The target is a DUF86 domain-containing protein from Geobacter sp. FeAm09, possibly just one domain of it. The site is a helical surface where hydrophobic side chains lie among charged ones.

Target sequence: MECKEEIRRYFDELIALGELVLATKQSPDTPAIGDFVLEPRITYVWVTHVQNLLVKVFGAESAYYENFSYLIGRELTFMPMLRAQELLKSARDSFLPESSVQGYQT

Starting minibinder, 76 residues: NIEKLTLEEIFEYFDENGVYSEKEIDEKKEYVKENGIEDVEELVEFLDENEEKLSLALKQFRILVKILYYHHKLNQ

Backbone model:
Amino acid sequence: MECKEEIRRYFDELIALGELVLATKQSPDTPAIGDFVLEPRITYVWVTHVQNLLVKVFGAESAYYENFSYLIGRELTFMPMLRAQELLKSARDSFLPESSVQGYQT
Amino acid sequence: NIEKLTLEEIFEYFDENGVYSEKEIDEKKEYVKENGIEDVEELVEFLDENEEKLSLALKQFRILVKILYYHHKLNQ
Repeated sequence: MECKEEIRRYFDELIALGELVLATKQSPDTPAIGDFVLEPRITYVWVTHVQNLLVKVFGAESAYYENFSYLIGRELTFMPMLRAQELLKSARDSFLPESSVQGYQT
Repeated sequence: NIEKLTLEEIFEYFDENGVYSEKEIDEKKEYVKENGIEDVEELVEFLDENEEKLSLALKQFRILVKILYYHHKLNQ
């Protein structure tokens, strides 16, 4: 059984890893893409596991899961990934706000 | 009964999902063996402790391992 603090910690770890995914951005080989591209292996694995987390926490019919899936269901480049990362941060704070965490820091 | 995530399961995941080629998996297995790493928790700790010294390829490996590790912990 997971307590809320364990689940929030997993959100925090995936968010930190998402920053590393974003940091893999590079110019596309094909200028017509119109965005930076990301390292495809870590992006794929990260997206899959974020989807699993959102389903586990909020359910497959939730706005968080549906909106996240919409963002990553398009061409998954830097800007959609950036928006997906911000959505994940909002989902974490909706689940358990920072002010509710033991050992809160301002 | 809770089962720990094994190194074999991690490499199986990478192979089955096309994350790494067979050659890349062999290289990562050899890296793990050369550094005396016997389980996933040791691997995560080792990669974290040495993060600044890791090649780009190993920095990416660290990210991938940690995603699987935390996903497994949450689903226990």

All structures and outcomes here are computed predictions, not laboratory measurements. The binder initially rests its fourth helix along the site, while its first two helices and the loop between them reach target Arg41, Val45 and His49. Each candidate carries swaps in the binder and is compared with the reference, the best design so far.

Problem: What is the verdict on Glu24Gln with His71Phe?

Solution: Detrimental, by prediction. In the reference, Glu24 in helix 2 forms a salt bridge with target Arg41, while His71 in helix 4 hydrogen-bonds to the backbone of target Tyr10 and touches His49. Glutamine lacks the charge and phenylalanine the polar ring. The candidate cannot be placed reliably, and neither swap can be blamed alone.

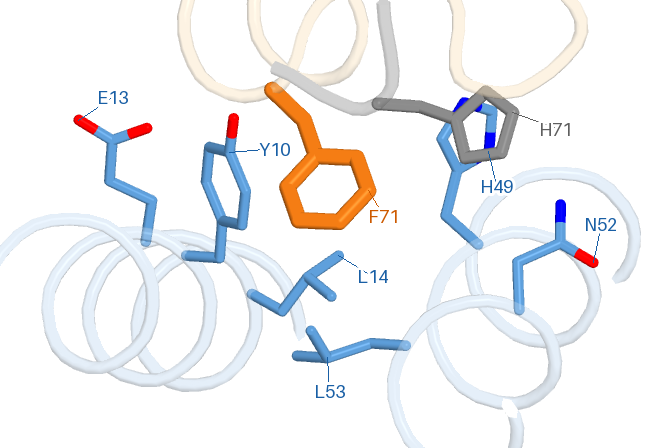
His71Phe near target Tyr10 and His49, with the old side chain gray, the new one orange and target residues blue. Here and below, any dashes link polar atoms that lie close in one sampled model; the text goes by what most predictions agree on, which may be fewer bonds.

Problem: Would Glu24Asp, Leu64Gln and Leu74Tyr together count as affinity-maturing?

Solution: No, predicted affinity erodes sharply. Aspartate shortens the reach toward target Arg41. In helix 4, glutamine puts a polar group where Leu64 meets target Arg41, Ile42 and Val45, and tyrosine adds bulk where Leu74 meets target Glu2, Tyr10 and Lys56. No dependable pose emerges to separate these effects.

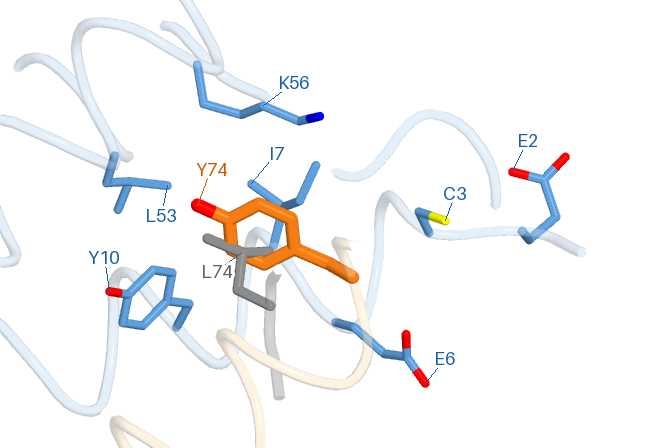
Leu74Tyr near target Glu2, Tyr10 and Lys56.

Problem: Is the Leu74Pro candidate a weaker or stronger partner for the target?

Solution: Weaker, the prediction suggests, and its placement is uncertain. Proline gives up leucine's reach toward target Tyr10 and Lys56 and, lacking a backbone NH, may disturb the end of helix 4.

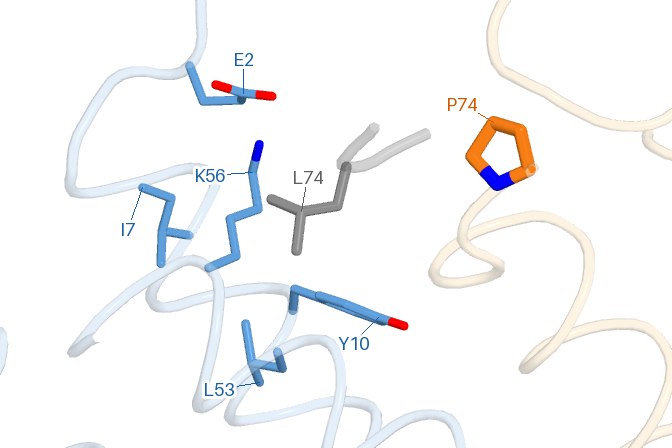
Leu74Pro laid onto the reference pose, near target Tyr10 and Lys56.

Problem: What is the verdict on Ile67Lys with Leu74Val?

Solution: Strongly detrimental in the model, with no settled pose. Ile67, midway along helix 4, lies against target Val45, Trp46 and His49, where burying a lysine charge would probably be costly. Valine also shortens the side chain at 74, so the blame may be shared.

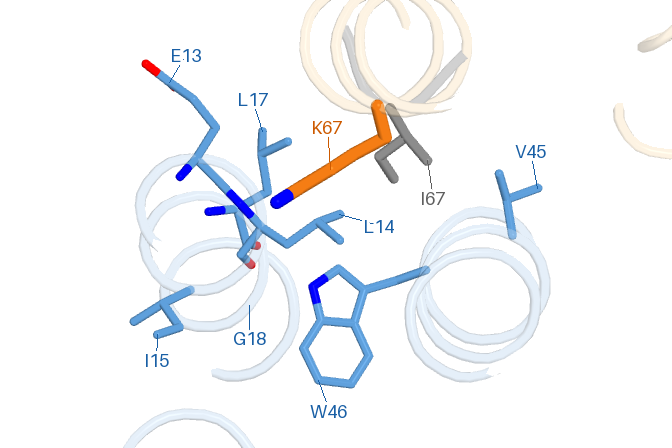
Ile67Lys laid onto the reference pose, near target Leu14, Val45 and Trp46.

Problem: Would Gln76Lys be considered affinity-maturing?

Solution: No, predicted affinity stays about flat. The binder's last residue only grazes target Glu2, and lysine finds no lasting partner despite its opposite charge. The tail is probably too loose to matter much.

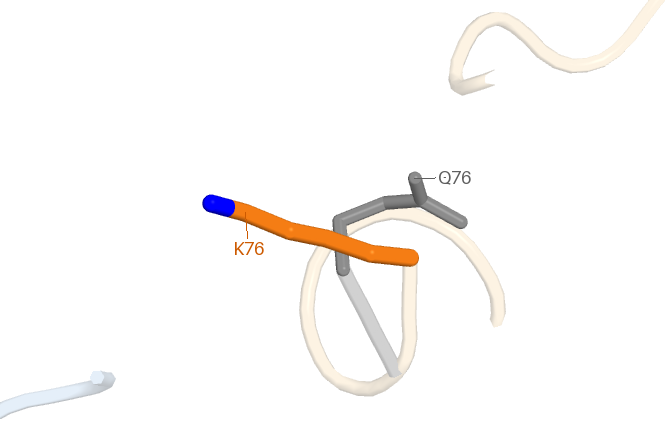
Gln76Lys, with no target residue close enough to draw.

Problem: Does Leu64His make a weaker or stronger partner?

Solution: Apparently neither, as modelled. Leucine's packing on target Arg41, Ile42 and Val45 gives way to light contact with Leu17 and Val45, and the binder shifts. Its Val19 and Tyr20 leave target Arg41, but its Tyr13 gains a hydrogen bond to target His49, and its Gln60 and Lys66 reach target Leu20 and Glu13, respectively. Gains and losses seem to cancel.

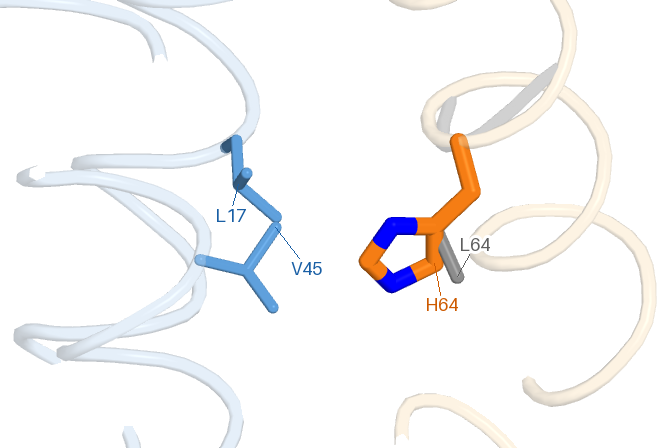
Leu64His near target Leu17 and Val45, with the old binder laid onto the new pose.

Problem: What is the verdict on Leu74Arg?

Solution: The prediction is detrimental, with no trustworthy pose. Arginine replaces a compact hydrophobic group beside target Tyr10 and brings positive charge near target Lys56. Together with the proline result, this suggests that leucine's shape and hydrophobicity suit the spot.

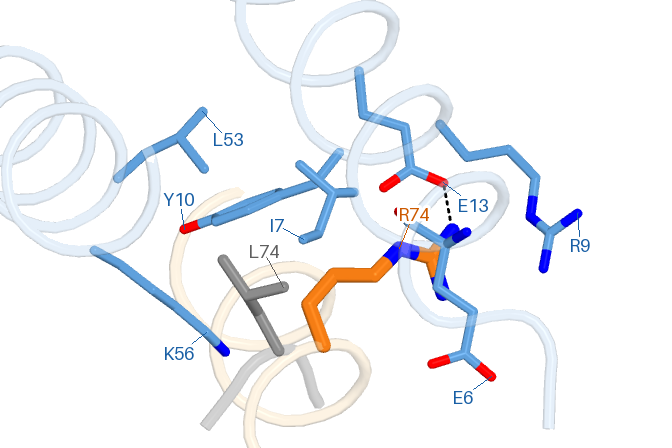
Leu74Arg near target Ile7, Tyr10, Leu53 and Lys56.

Problem: Would Leu68Met count as affinity-maturing?

Solution: No, computed affinity is essentially unchanged. This helix 4 leucine only brushes target Val45 and His49, and methionine brushes His49 alone. Binder His71 gains hydrogen bonds to target Tyr10 and His49, with no evident net benefit.

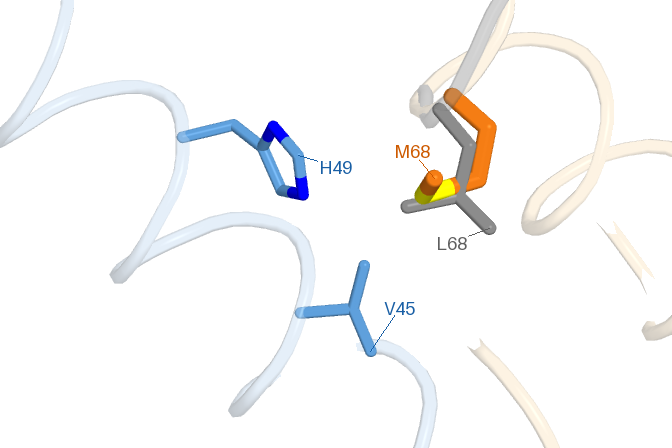
Leu68Met near target Val45 and His49.

Problem: Is the candidate with Val19Ile and His71Gly a weaker or stronger partner?

Solution: Much stronger, the model indicates, and it becomes the reference. Loop residue 19 keeps its packing and backbone hydrogen bond with target Arg41, and the larger isoleucine also reaches Tyr44 and Val45. Glycine gives up histidine's bond to target Tyr10 and scarcely touches His49. Binder Ile67 gains target Leu17, while binder Leu74 loses target Lys56. Better loop packing, relief of crowding at 71, or both could explain the gain.

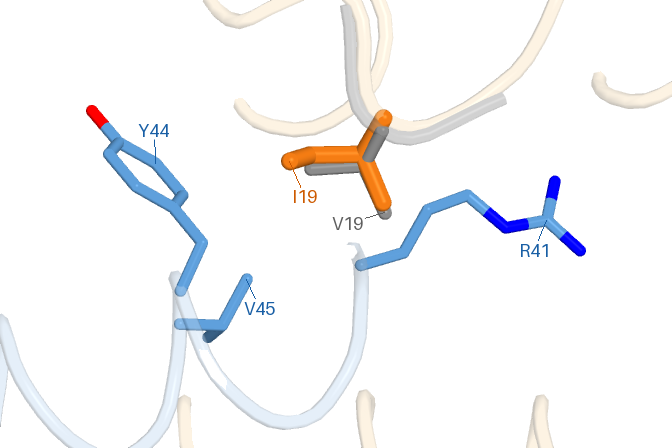
Val19Ile near target Arg41, Tyr44 and Val45.

Problem: What is the verdict on Tyr13Arg, Tyr70Gln and Lys73Ala?

Solution: Heavily detrimental, as computed. Tyr13 in helix 1 covers target Val45 and His49, whereas arginine holds nothing steadily. In helix 4, glutamine keeps Tyr70's contact with target Tyr10 but loses Glu13. Alanine removes Lys73's likely repulsion from target Arg9, along with its packing on Tyr10. The binder shifts, and its Ile19 loses the hydrogen bond to target Arg41. Losing the aromatic rings is a plausible cause, though no swap is isolated.

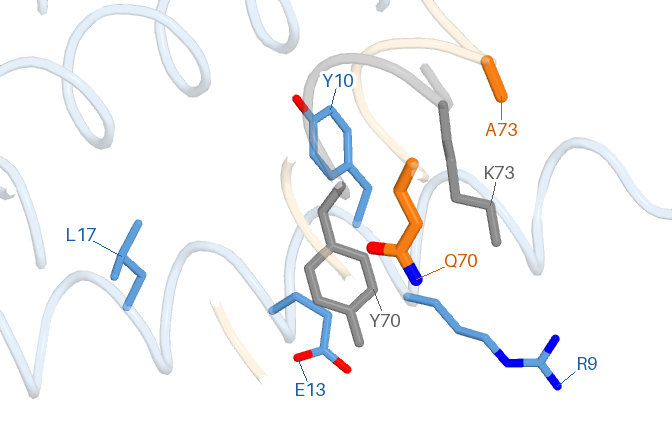
Tyr70Gln and Lys73Ala near target Arg9, Tyr10 and Glu13.

Problem: Would Ile63Thr be considered affinity-maturing?

Solution: Yes, predicted affinity rises greatly, and this candidate becomes the reference. In helix 4, isoleucine lies on target Leu20 and Ile42, while the smaller threonine settles on Leu17 in a shifted pose. Binder Gln60, Leu64 and Lys66 gain target Leu20, Leu17 and Glu13, respectively. Binder Ile19 loses target Tyr44 and its hydrogen bond to Arg41, and binder Tyr20 leaves target Arg41. Less bulk may let the helix seat better, but similar shifts accompany earlier candidates that bring no gain, so the movement alone is no explanation.

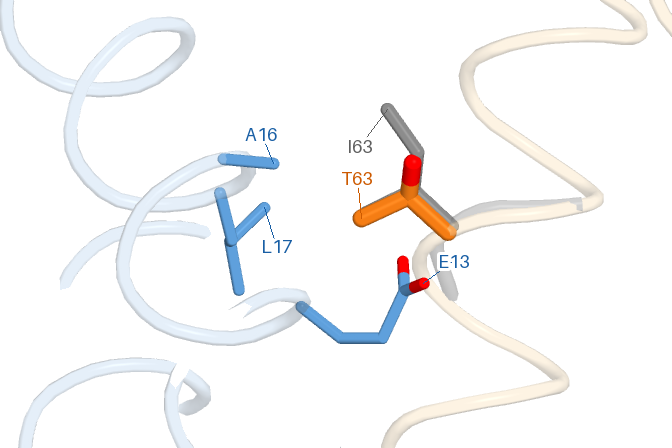
Ile63Thr near target Glu13, Ala16 and Leu17, with the old binder laid onto the new pose.

Problem: Do Tyr13Val, Ile67Phe and Tyr70Phe make a weaker or stronger partner?

Solution: Far weaker, by prediction. Valine loses Tyr13's hold on target Val45. Phenylalanine at 67 keeps target Leu14, Leu17 and His49, trading Glu13 for Tyr10 and Val45. At 70, dropping the hydroxyl keeps target Arg9 and Glu13 but loses Glu6 and Tyr10. Binder Lys73 also loses its salt bridge to target Glu6, and binder Ile19 leaves target Val45. The larger ring at 67 may push neighboring contacts apart, although the other swaps could matter as much.

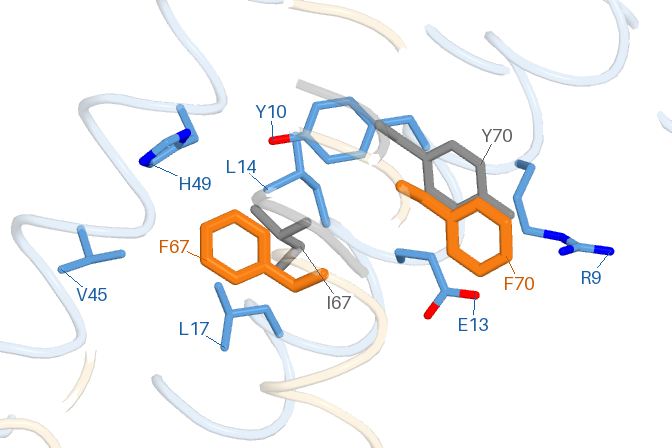
Ile67Phe and Tyr70Phe near target Tyr10, Glu13, Leu17 and His49.

Problem: What is the verdict on Lys66Arg, Leu74Tyr and Asn75Ser, all in helix 4?

Solution: Very detrimental in the prediction. Lys66's salt bridge to target Glu13 gives way to arginine packing on Leu17. Leu74 nestles among target Ile7, Tyr10, Leu53 and Lys56, whereas tyrosine lies across Glu6, Arg9, Tyr10 and Glu13, perhaps too large for the original niche. Serine loses Asn75's hydrogen bond to target Asn52. The pose shifts, restoring binder contacts with target Arg41 but sacrificing those of residues 60, 63 and 64 with target Leu20 and Leu17.

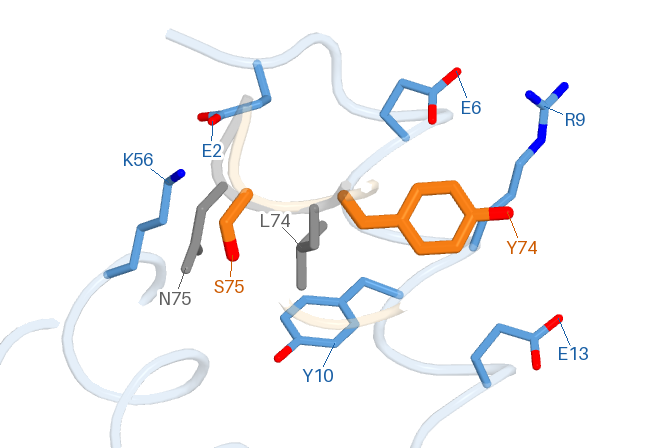
Leu74Tyr and Asn75Ser near target Glu6, Tyr10 and Lys56, with the old binder laid onto the new pose.

Problem: Would Tyr13Gly, Leu64Trp and Tyr70Leu count as affinity-maturing?

Solution: No, modelled affinity falls steeply. Glycine abandons target Val45, and leucine at 70 keeps target Arg9 and Tyr10 but loses Glu6 and Glu13. Tryptophan extends position 64's contact from target Leu17 to Ile42 and Val45, while binder Ile19 loses target Arg41 and Val45, possibly crowded out. Both tyrosines again change together, so their separate worth stays unknown.

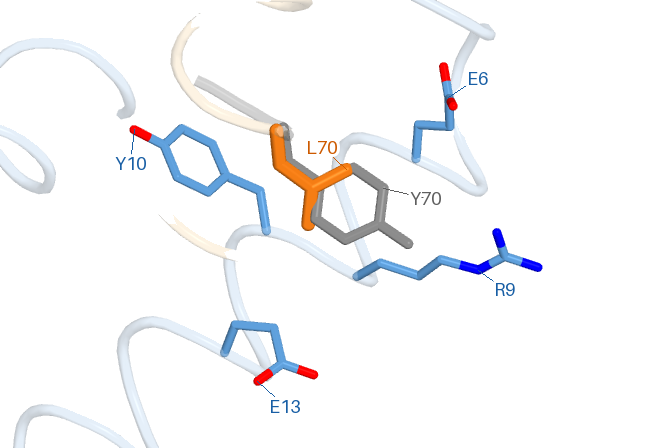
Tyr70Leu near target Glu6, Arg9, Tyr10 and Glu13.

Problem: Is the candidate with Glu3Lys, Gln60Lys and Ile67Val a weaker or stronger partner?

Solution: Stronger, according to the model, and it becomes the reference. Loop residue 3 has no lasting target contact in either form. Residue 60 stays on target Leu20, and residue 67 stays on target Glu13, Leu14, Leu17 and His49. Elsewhere, binder Asn17 gains target Val45, and binder Thr63 adds target Ala16 and Leu20. Valine might allow a closer fit, or the added positive charge might suit this acidic target, but the contacts cannot assign the credit.

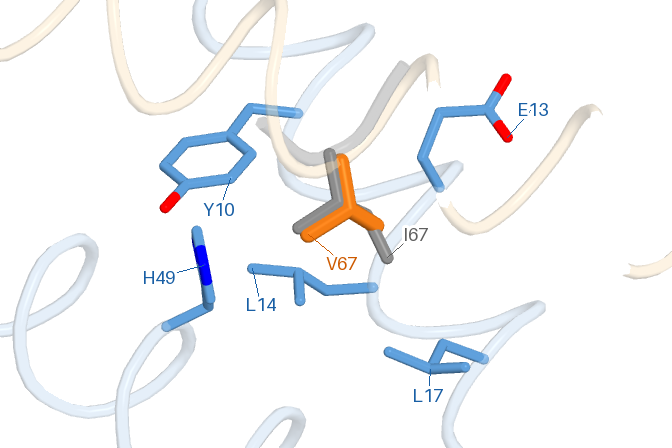
Ile67Val near target Glu13, Leu14, Leu17 and His49.

Problem: What is the verdict on Ile19Val, Gly71Arg and Lys73Asn?

Solution: Severely detrimental, as predicted, with no reliable placement. Valine trims a side chain resting on target Arg41, Ile42 and Val45. Arginine adds bulk and charge where glycine just skims target Tyr10, His49 and Asn52. Asparagine cannot preserve Lys73's salt bridge to target Glu6. Any of these could contribute.

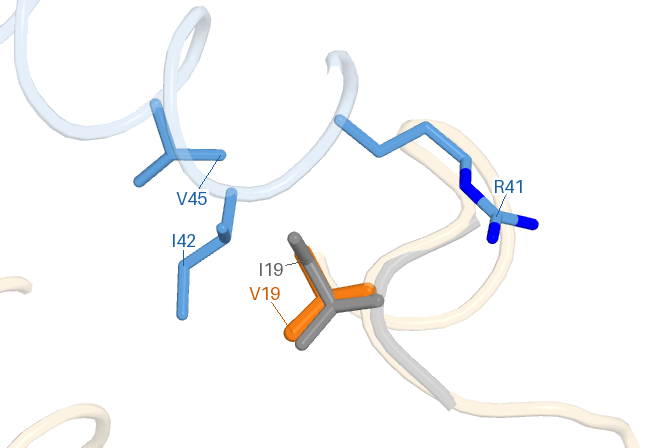
Ile19Val laid onto the reference pose, near target Arg41, Ile42 and Val45.

Problem: Would Thr63Asp be considered affinity-maturing?

Solution: No, expected affinity drops sharply. Threonine fits against target Ala16, Leu17 and Leu20, while aspartate loses that packing and sits near the likewise negative Glu13. Binder Tyr70 and Lys73 lose packing on target Glu6, and binder Asn17 leaves target Val45. Small size evidently is not enough here, and repulsion probably adds to the cost.

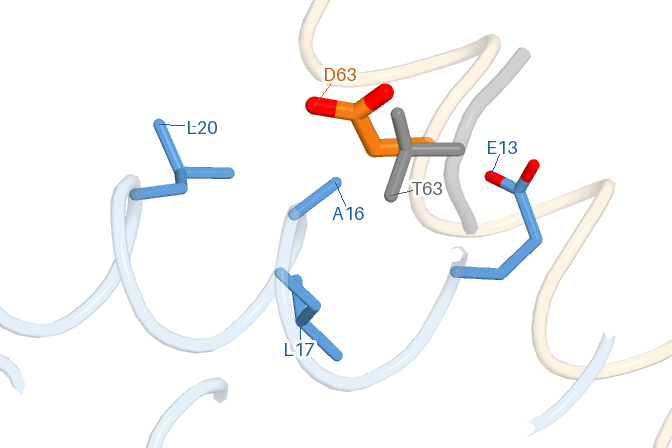
Thr63Asp near target Glu13, Ala16, Leu17 and Leu20.

The best design overall carries Glu3Lys, Val19Ile, Gln60Lys, Ile63Thr, Ile67Val and His71Gly. It is predicted to bind far better than the start, with a confidently modelled interface.

Final sequence: NIKKLTLEEIFEYFDENGIYSEKEIDEKKEYVKENGIEDVEELVEFLDENEEKLSLALKKFRTLVKVLYYGHKLNQ

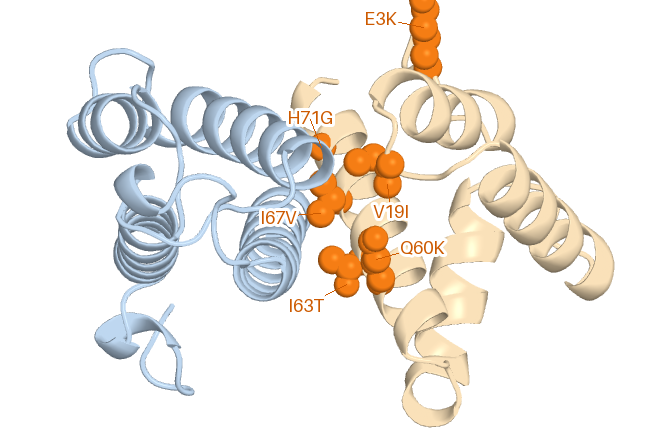
The final complex, with the target pale blue, the binder pale orange and side chains that differ from the start as orange spheres.

For this target, the predictions favor a helix with compact, uncharged side chains along the hydrophobic strip of target Leu14, Ala16, Leu17 and Leu20. Binder Thr63 has the clearest individual support, with Leu64 and Val67 beside it and Lys60 resting on target Leu20. Binder Leu74 suits the niche formed by target Ile7, Tyr10, Leu53 and Lys56.

Around this core, the favored design pairs its Lys66 and Lys73 with target Glu13 and Glu6, lays its Tyr70 across target Arg9 and Tyr10, and hydrogen-bonds its Asn75 to target Asn52. Binder Tyr13, Asn17 and Ile19 cover target Val45, with Tyr13 also hydrogen-bonding to target His49. These preferences, like that for glycine at 71, rest on combined swaps or modelled contacts alone.

The predictions argue against aspartate at binder position 63 and proline or arginine at 74. More tentatively, they disfavor lysine or phenylalanine at 67, bulky side chains at 71, and replacing the tyrosines at 13 and 70 together.